Interviewer: Which surface of this fungal DUF423-domain-containing protein does our nanobody cover?

The target sequence: MASPFWLTGTLLGASSVAFGAFGAHGLKSRGLAPEKIASWQTAAHYQLVHSVALLVAEQAAPKNVWAKSLFTAGITMFSGSIYLLTLDGQTFKPLGPVTPVGGLCLIAGWLALAFGSRGRVVGL

The starting nanobody: QLQLVESGGGLVQPGGSLRLSCAASGFGFFFYDMAWVRQPHGKGLEYIATISALGLTTWYSDSVKGRFTISRDNAKNTLYLQMNSLKPEDTAMYYCARLYDYDDELGIDYKGQGTQVTVSS

Predicted complex (target, then binder):
């Protein structure tokens, strides 16, 4: 049965492709500044890469709840804050510090995956 | 071509109401914070109201707070200013302005031609 983390990873992956397409076509055609489009594309790229990392963690280290939780939180905070700041920077200005905290969560997720429980029995 | 075209100004008696409109074209309207500014004859520009890109945050100067309402329709690329309980001191040229966030400071990077509002008995 699909776990919540598997479902989360696949949905975040799919939506990252949609958001990337919106940045390349929708935001560009509406005259958004190139630097804001670049930030949006970074958010979509990081969402895609770390959604795959979440799926790998779920498959290869299913009991490593820290890695999976940190990837999920990191994607939400890093990419989510950038999307909102790009769409309405004045309203979402308080989310500015959330982006680097999200980035730290992603880094911690990789470290938790590297040094944490894999959760599988190997060797039989 | 970037354009901001204001309309809805005119002559009104004290206590009356007007609704200003601003049609935006030539740029991605929904990505920009917008403002209404006014210029009384022989005086400088005064910010009267601002609205964030999605319309979720508004600001009003103390001189108009409670009387004026800024709004936007991003589907129609239109900015609005509902002016109620108008006073003679509200007499000015009213401009629609596009705001740019430069280093955490909002400034005007484009302003329309304006529409005259005159409040007189």
């Amino acid at each position: 049965m699909a776990s919540p983390f598997w479902l989360t990873g696949t949905l975040l992956g799919a939506s990252s492709v949609a958001f990337g397409a919106f940045g390349a076509h929708g935001l560009k055609s509406r005259g958004l500044a190139p630097e804001k489009i670049a930030s949006w594309q970074t958010a979509a790229h990081y969402q895609l890469v770390h959604s795959v990392a979440l799926l790998v963690a779920e498959q290869a280290a299913p009991k490593n709840v820290w890695a999976k939780s940190l990837f999920t939180a990191g994607i939400t905070m890093f990419s989510g804050s950038i999307y909102l700041l790009t769409l309405d920077g004045q309203t979402f200005k308080p989310l500015g510090p959330v982006t680097p905290v999200g980035g730290l969560c992603l880094i911690a997720g990789w470290l938790a995956l590297a040094f944490g429980s894999r959760g599988r029995v190997v060797g039989l | 071509q970037l354009q901001l075209v204001e309309s809805g100004g005119g002559l009104v008696q004290p206590g009356g109401s007007l609704r200003l409109s601003c049609a935006a074209s030539g740029f991605g309207f929904f990505f920009y914070d917008m403002a209404w500014v006014r210029q009384p004859h022989g005086k400088g520009l005064e910010y009267i109201a601002t609205i964030s890109a999605l319309g979720l945050t508004t600001w009003y100067s103390d001189s108009v707070k409670g009387r004026f309402t800024i709004s936007r329709d991003n589907a129609k690329n239109t900015l609005y200013l509902q002016m109620n309980s108008l006073k003679p001191e509200d007499t000015a040229m009213y401009y629609c302005a596009r705001l740019y966030d430069y280093d955490d400071e909002l400034g005007i990077d484009y302003k329309g031609q304006g529409t005259q509002v005159t409040v007189s008995s």

Designer: A patch of helices and loops. Binder G28 and F31 meet the stretch around target R30, while binder residues 52 to 57 lie against target L87, D88, Q90, T91 and F92. Numbering is sequential along each chain, not an antibody scheme. Every structure and binding change here is a computational prediction, not an observation.

Interviewer: Does Y100E make the nanobody bind more strongly?

Designer: No, predicted binding is about the same, so the start remains the running best. Binder Y100 only grazes target E35, and glutamate finds no steady partner, so little seems lost or gained.

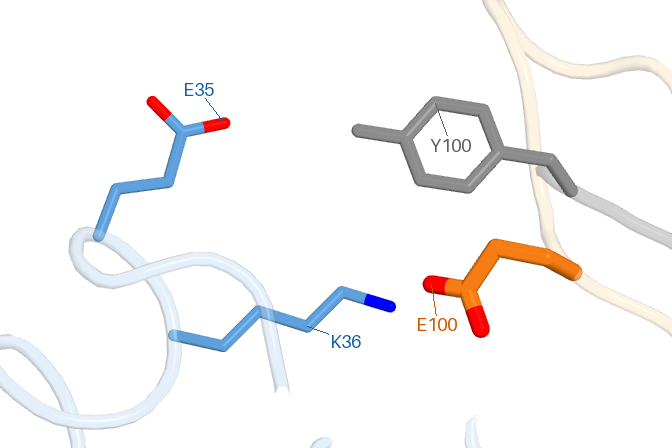
Y100E near target E35 and K36, with the old side chain gray, the new one orange and target residues blue. Throughout, dashed lines are the polar contacts of just the one model drawn; the text goes by what most predictions agree on, which may be fewer bonds.

Interviewer: Would I regret ordering D103N with L106D?

Designer: Probably; predicted binding gets worse. Binder D103 has no steady contact and L106 just brushes target Q90. The variant cannot be placed reliably, and those sparse contacts don't explain the loss.

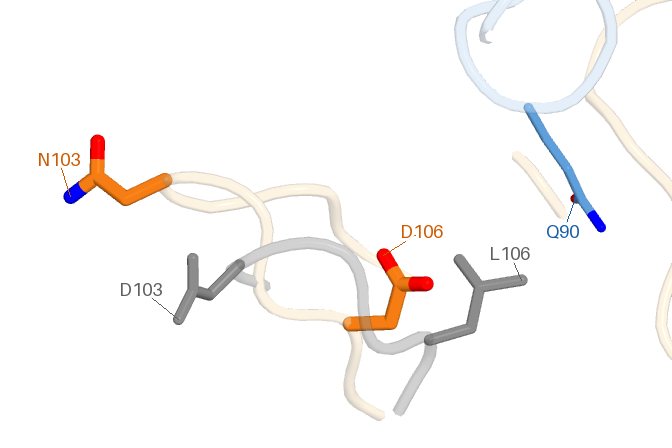
L106D and D103N, shown with target Q90.

Interviewer: Does L54R cost us anything?

Designer: Yes, modelled binding drops. Binder L54 rests against target L87 and D88, with a backbone hydrogen bond to D88. Arginine might seem a good partner for that aspartate, but the variant has no dependable pose. Leucine's compact, nonpolar shape probably fits better.

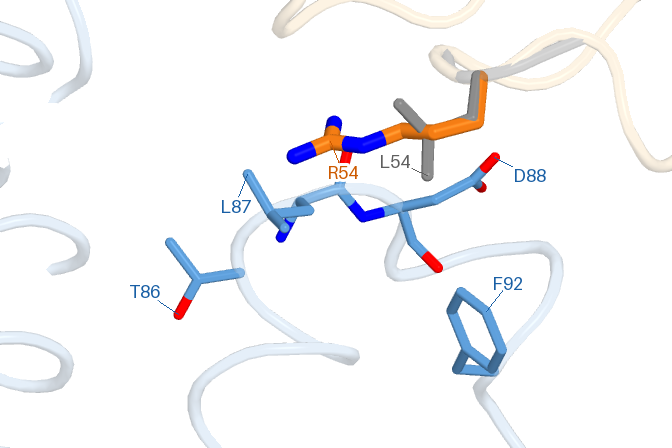
L54R laid onto the earlier design's pose, with target T86, L87, D88 and F92.

Interviewer: Does L106N bring stronger binding than the running best?

Designer: No, binding is predicted to weaken, and the pose becomes uncertain. Binder L106 hardly reaches target Q90, yet both variants with a polar residue here lose ground. The leucine may support its own loop.

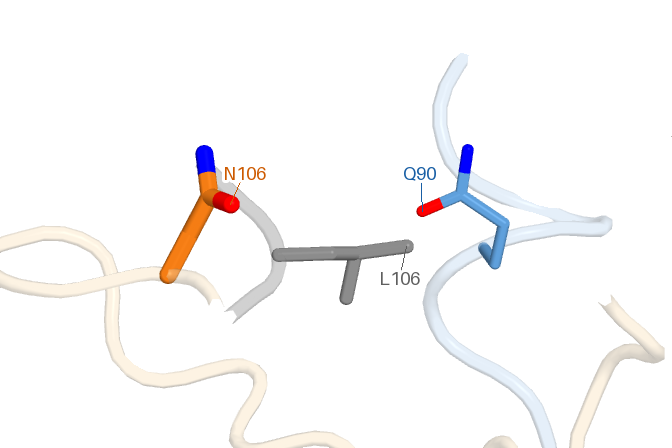
L106N laid onto the earlier design's pose, beside target Q90.

Interviewer: Is F30E an edit I'd regret?

Designer: No, it improves predicted binding and becomes the running best. The phenylalanine only skims target L87, whereas glutamate forms a salt bridge with target R30. Trading an underused ring for a complementary charge plausibly explains the gain.

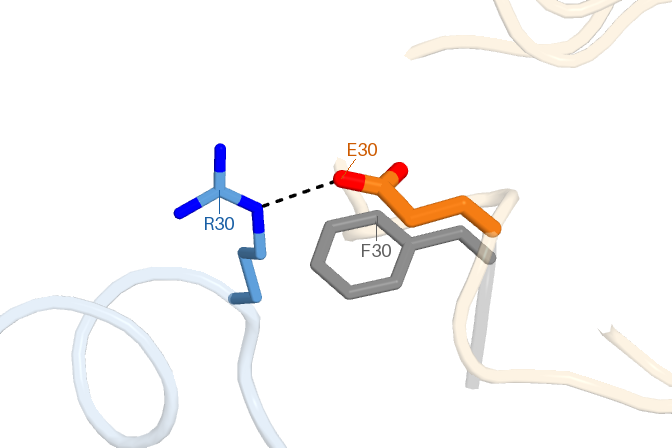
F30E beside target R30.

Interviewer: Do we lose any binding with A53K?

Designer: No, computed binding holds, though the edit isn't kept. Lysine leans on target L87 and D88, which alanine only brushes in this model. Binder L106 gains contact with target Q90, but binder F31 leaves target L87 and binder S52 leaves target Q90, so the changes may cancel.

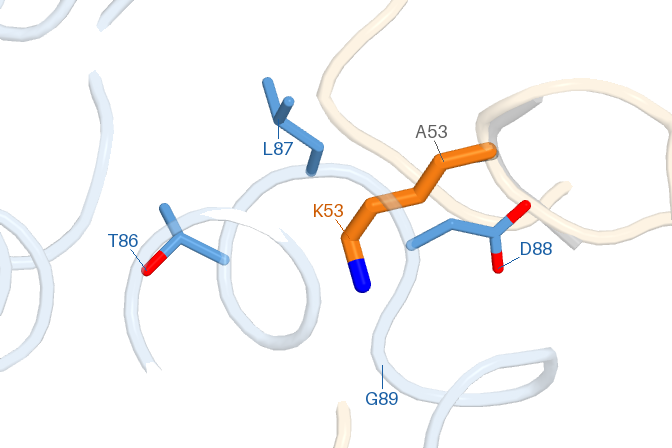
A53K with target T86, L87, D88 and G89.

Interviewer: Do Y32N, S52R and L56I together strengthen binding?

Designer: No, predicted binding weakens sharply, with no trustworthy pose. In the running best, binder Y32 hydrogen-bonds to the backbone of target G31, binder S52 hydrogen-bonds to target D88 and T91, and binder L56 touches that threonine. Arginine may overcrowd the serine's site, but no edit is isolated.

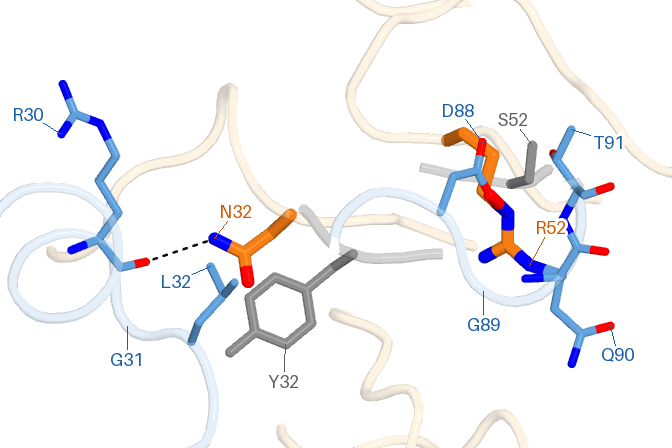
S52R and Y32N with target R30, G31, D88, Q90 and T91.

Interviewer: Would I regret combining E30F, L106D and G107E?

Designer: Probably; expected binding is far worse, and the placement is unresolved. The variant removes the glutamate paired with target R30 and adds two acids where the binder makes little contact. Either change could contribute.

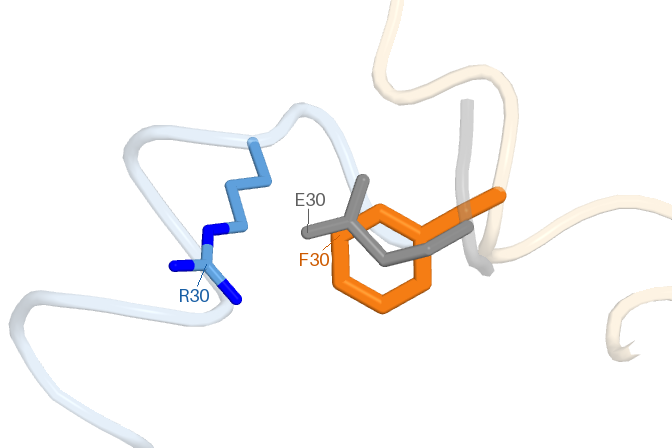
E30F beside target R30.

Interviewer: Does D33T carry a binding cost?

Designer: No, it gains predicted binding and joins F30E in the running best. Binder D33 sits near target D88, two negative charges close together. Neutral threonine merely grazes target Q90, so relief from repulsion is the likely benefit. Binder D104 also gains contact with target K93.

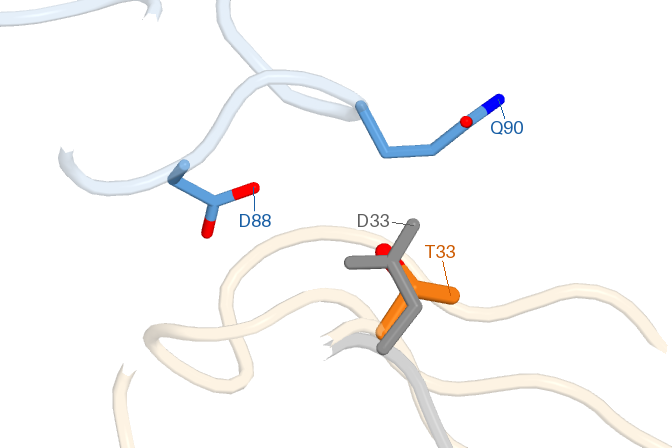
D33T with target D88 and Q90.

Interviewer: Does T33H with G55V give tighter binding?

Designer: No, modelled binding falls steeply, and no reliable pose emerges. Binder T33 and G55 lightly touch target Q90 and D88, respectively. Larger residues may crowd that region, or valine may strain a turn that needs glycine.

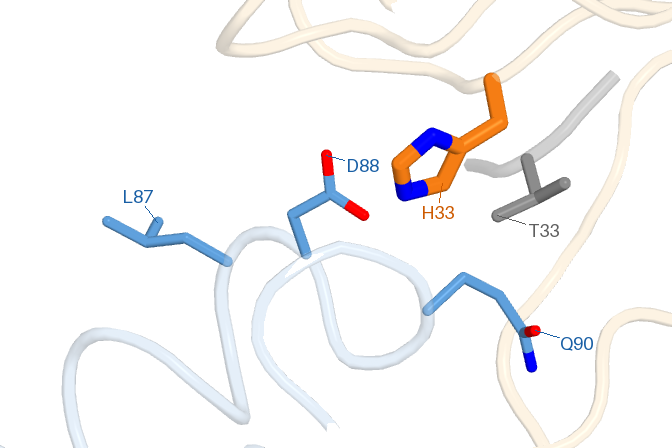
T33H with target L87, D88 and Q90.

Interviewer: Would I be sorry to order A53F with D104Q?

Designer: Probably; predicted binding is much worse. Binder A53 nestles against target D88, while binder D104 contacts target K93 and makes a backbone hydrogen bond to it. The new contacts are uncertain. Since lysine is tolerated at 53, size alone is a poor explanation; the rigid ring or the lost charge could matter.

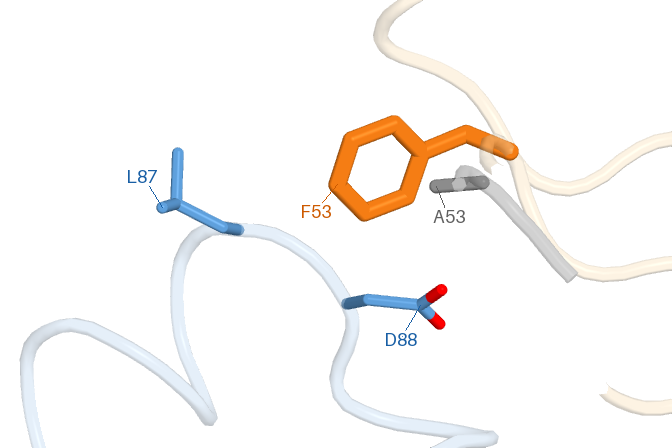
A53F with target L87 and D88.

Interviewer: Do E30Q, L56I and Y100E together cost us binding?

Designer: No, computed binding improves, and all three enter the running best. Binder Q30 touches target R30 without the salt bridge, and isoleucine keeps leucine's contact with target T91. Binder position 100 trades a hydrogen bond to target E35 for a faint touch on target K36. Binder G28 also loses its bond to target R30, and binder F31 its contact with target L87. These contacts don't explain the gain.

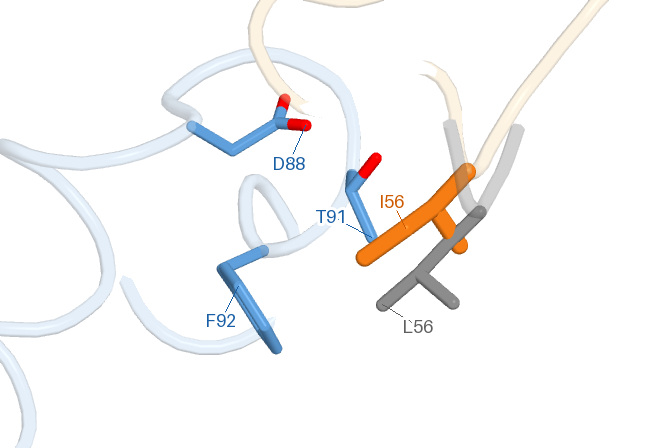
L56I with target D88, T91 and F92.

Interviewer: Does Q30E with Y32F bind more strongly than the running best?

Designer: Yes, stronger binding is predicted, and both edits are carried forward. Glutamate restores the salt bridge to target R30. Binder Y32 has no steady partner by this stage, while phenylalanine, lacking the hydroxyl, settles against target G31 and L32. Binder G28 regains its backbone bond and binder F31 reaches target F22 and L87, although binder D104 loses its hydrogen bond to target K93. Charge pairing and nonpolar packing may both help.

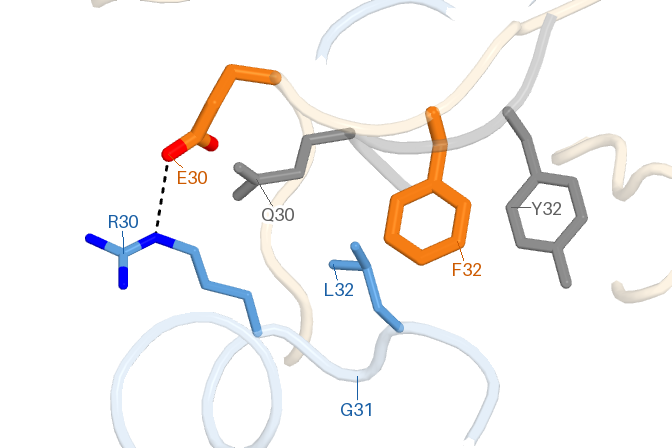
Q30E and Y32F with target R30, G31 and L32.

Interviewer: Is T33D with I56R an order I'd regret?

Designer: Probably; modelled binding gets far worse. Binder position 33 gives up contact with target Q90 and again puts a negative charge near target D88. Arginine touches target T91, as isoleucine does. Repulsion fits the earlier D33T result, though I56R may share the blame.

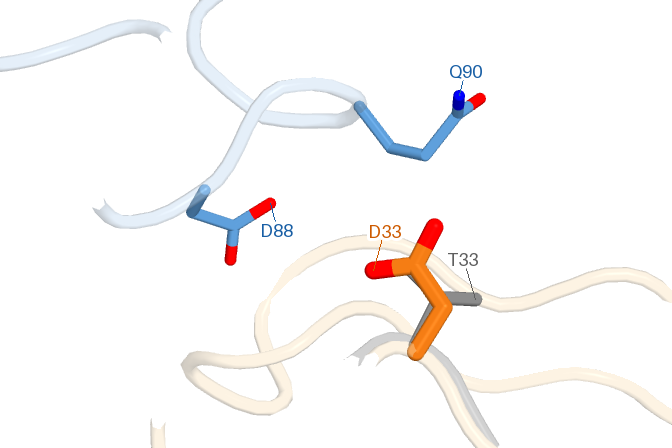
T33D with target D88 and Q90.

Interviewer: Does G28Q cost us anything?

Designer: Yes, a great deal of predicted binding. Binder G28 makes a backbone-to-backbone hydrogen bond with target R30, whereas glutamine only rests against that residue. Binder F31 also loses target F22 and L87, and binder F32 loses target L32. Glycine probably lets this loop sit close enough to seat both rings.

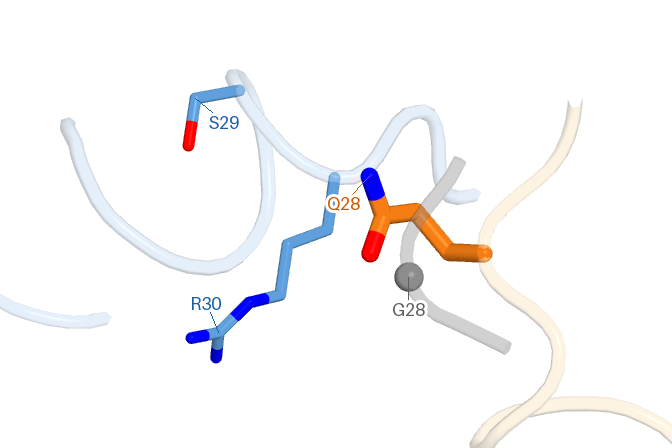
G28Q with target S29 and R30.

Interviewer: Which variant comes out best overall?

Designer: The one carrying F30E, Y32F, D33T, L56I and Y100E. It is predicted to bind far better than the start, with a confidently modelled interface.

Its sequence: QLQLVESGGGLVQPGGSLRLSCAASGFGFEFFTMAWVRQPHGKGLEYIATISALGITTWYSDSVKGRFTISRDNAKNTLYLQMNSLKPEDTAMYYCARLEDYDDELGIDYKGQGTQVTVSS

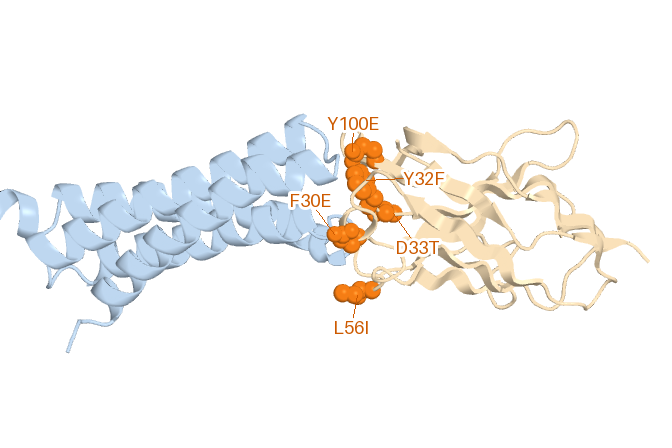
The whole final complex, with the target pale blue, the binder pale orange and side chains that differ from the start as orange spheres.

Interviewer: So what does this target want from a binder?

Designer: Around target R30, the predictions favor binder glycine at 28 for the backbone bond and glutamate at 30 for the salt bridge, although one improved variant does without both contacts. Phenylalanines at binder 31 and 32 cover the nonpolar surface that includes target F22, L27, L32 and L87.

Around target D88 and T91, they favor uncharged binder residues: threonine at 33, hydrogen-bonding S52 and T57, and aliphatic L54 and I56, with alanine sufficient at 53. Binder E100 and D101 pair with target K36 in the final model, though Y100E alone makes no clear difference.

They argue against an acid at binder 33, glutamine at 28, arginine at 54 and small polar replacements for L106. Bulky residues at 52 and 55, or rings at 33 and 53, also look risky, though that evidence comes only from combined edits.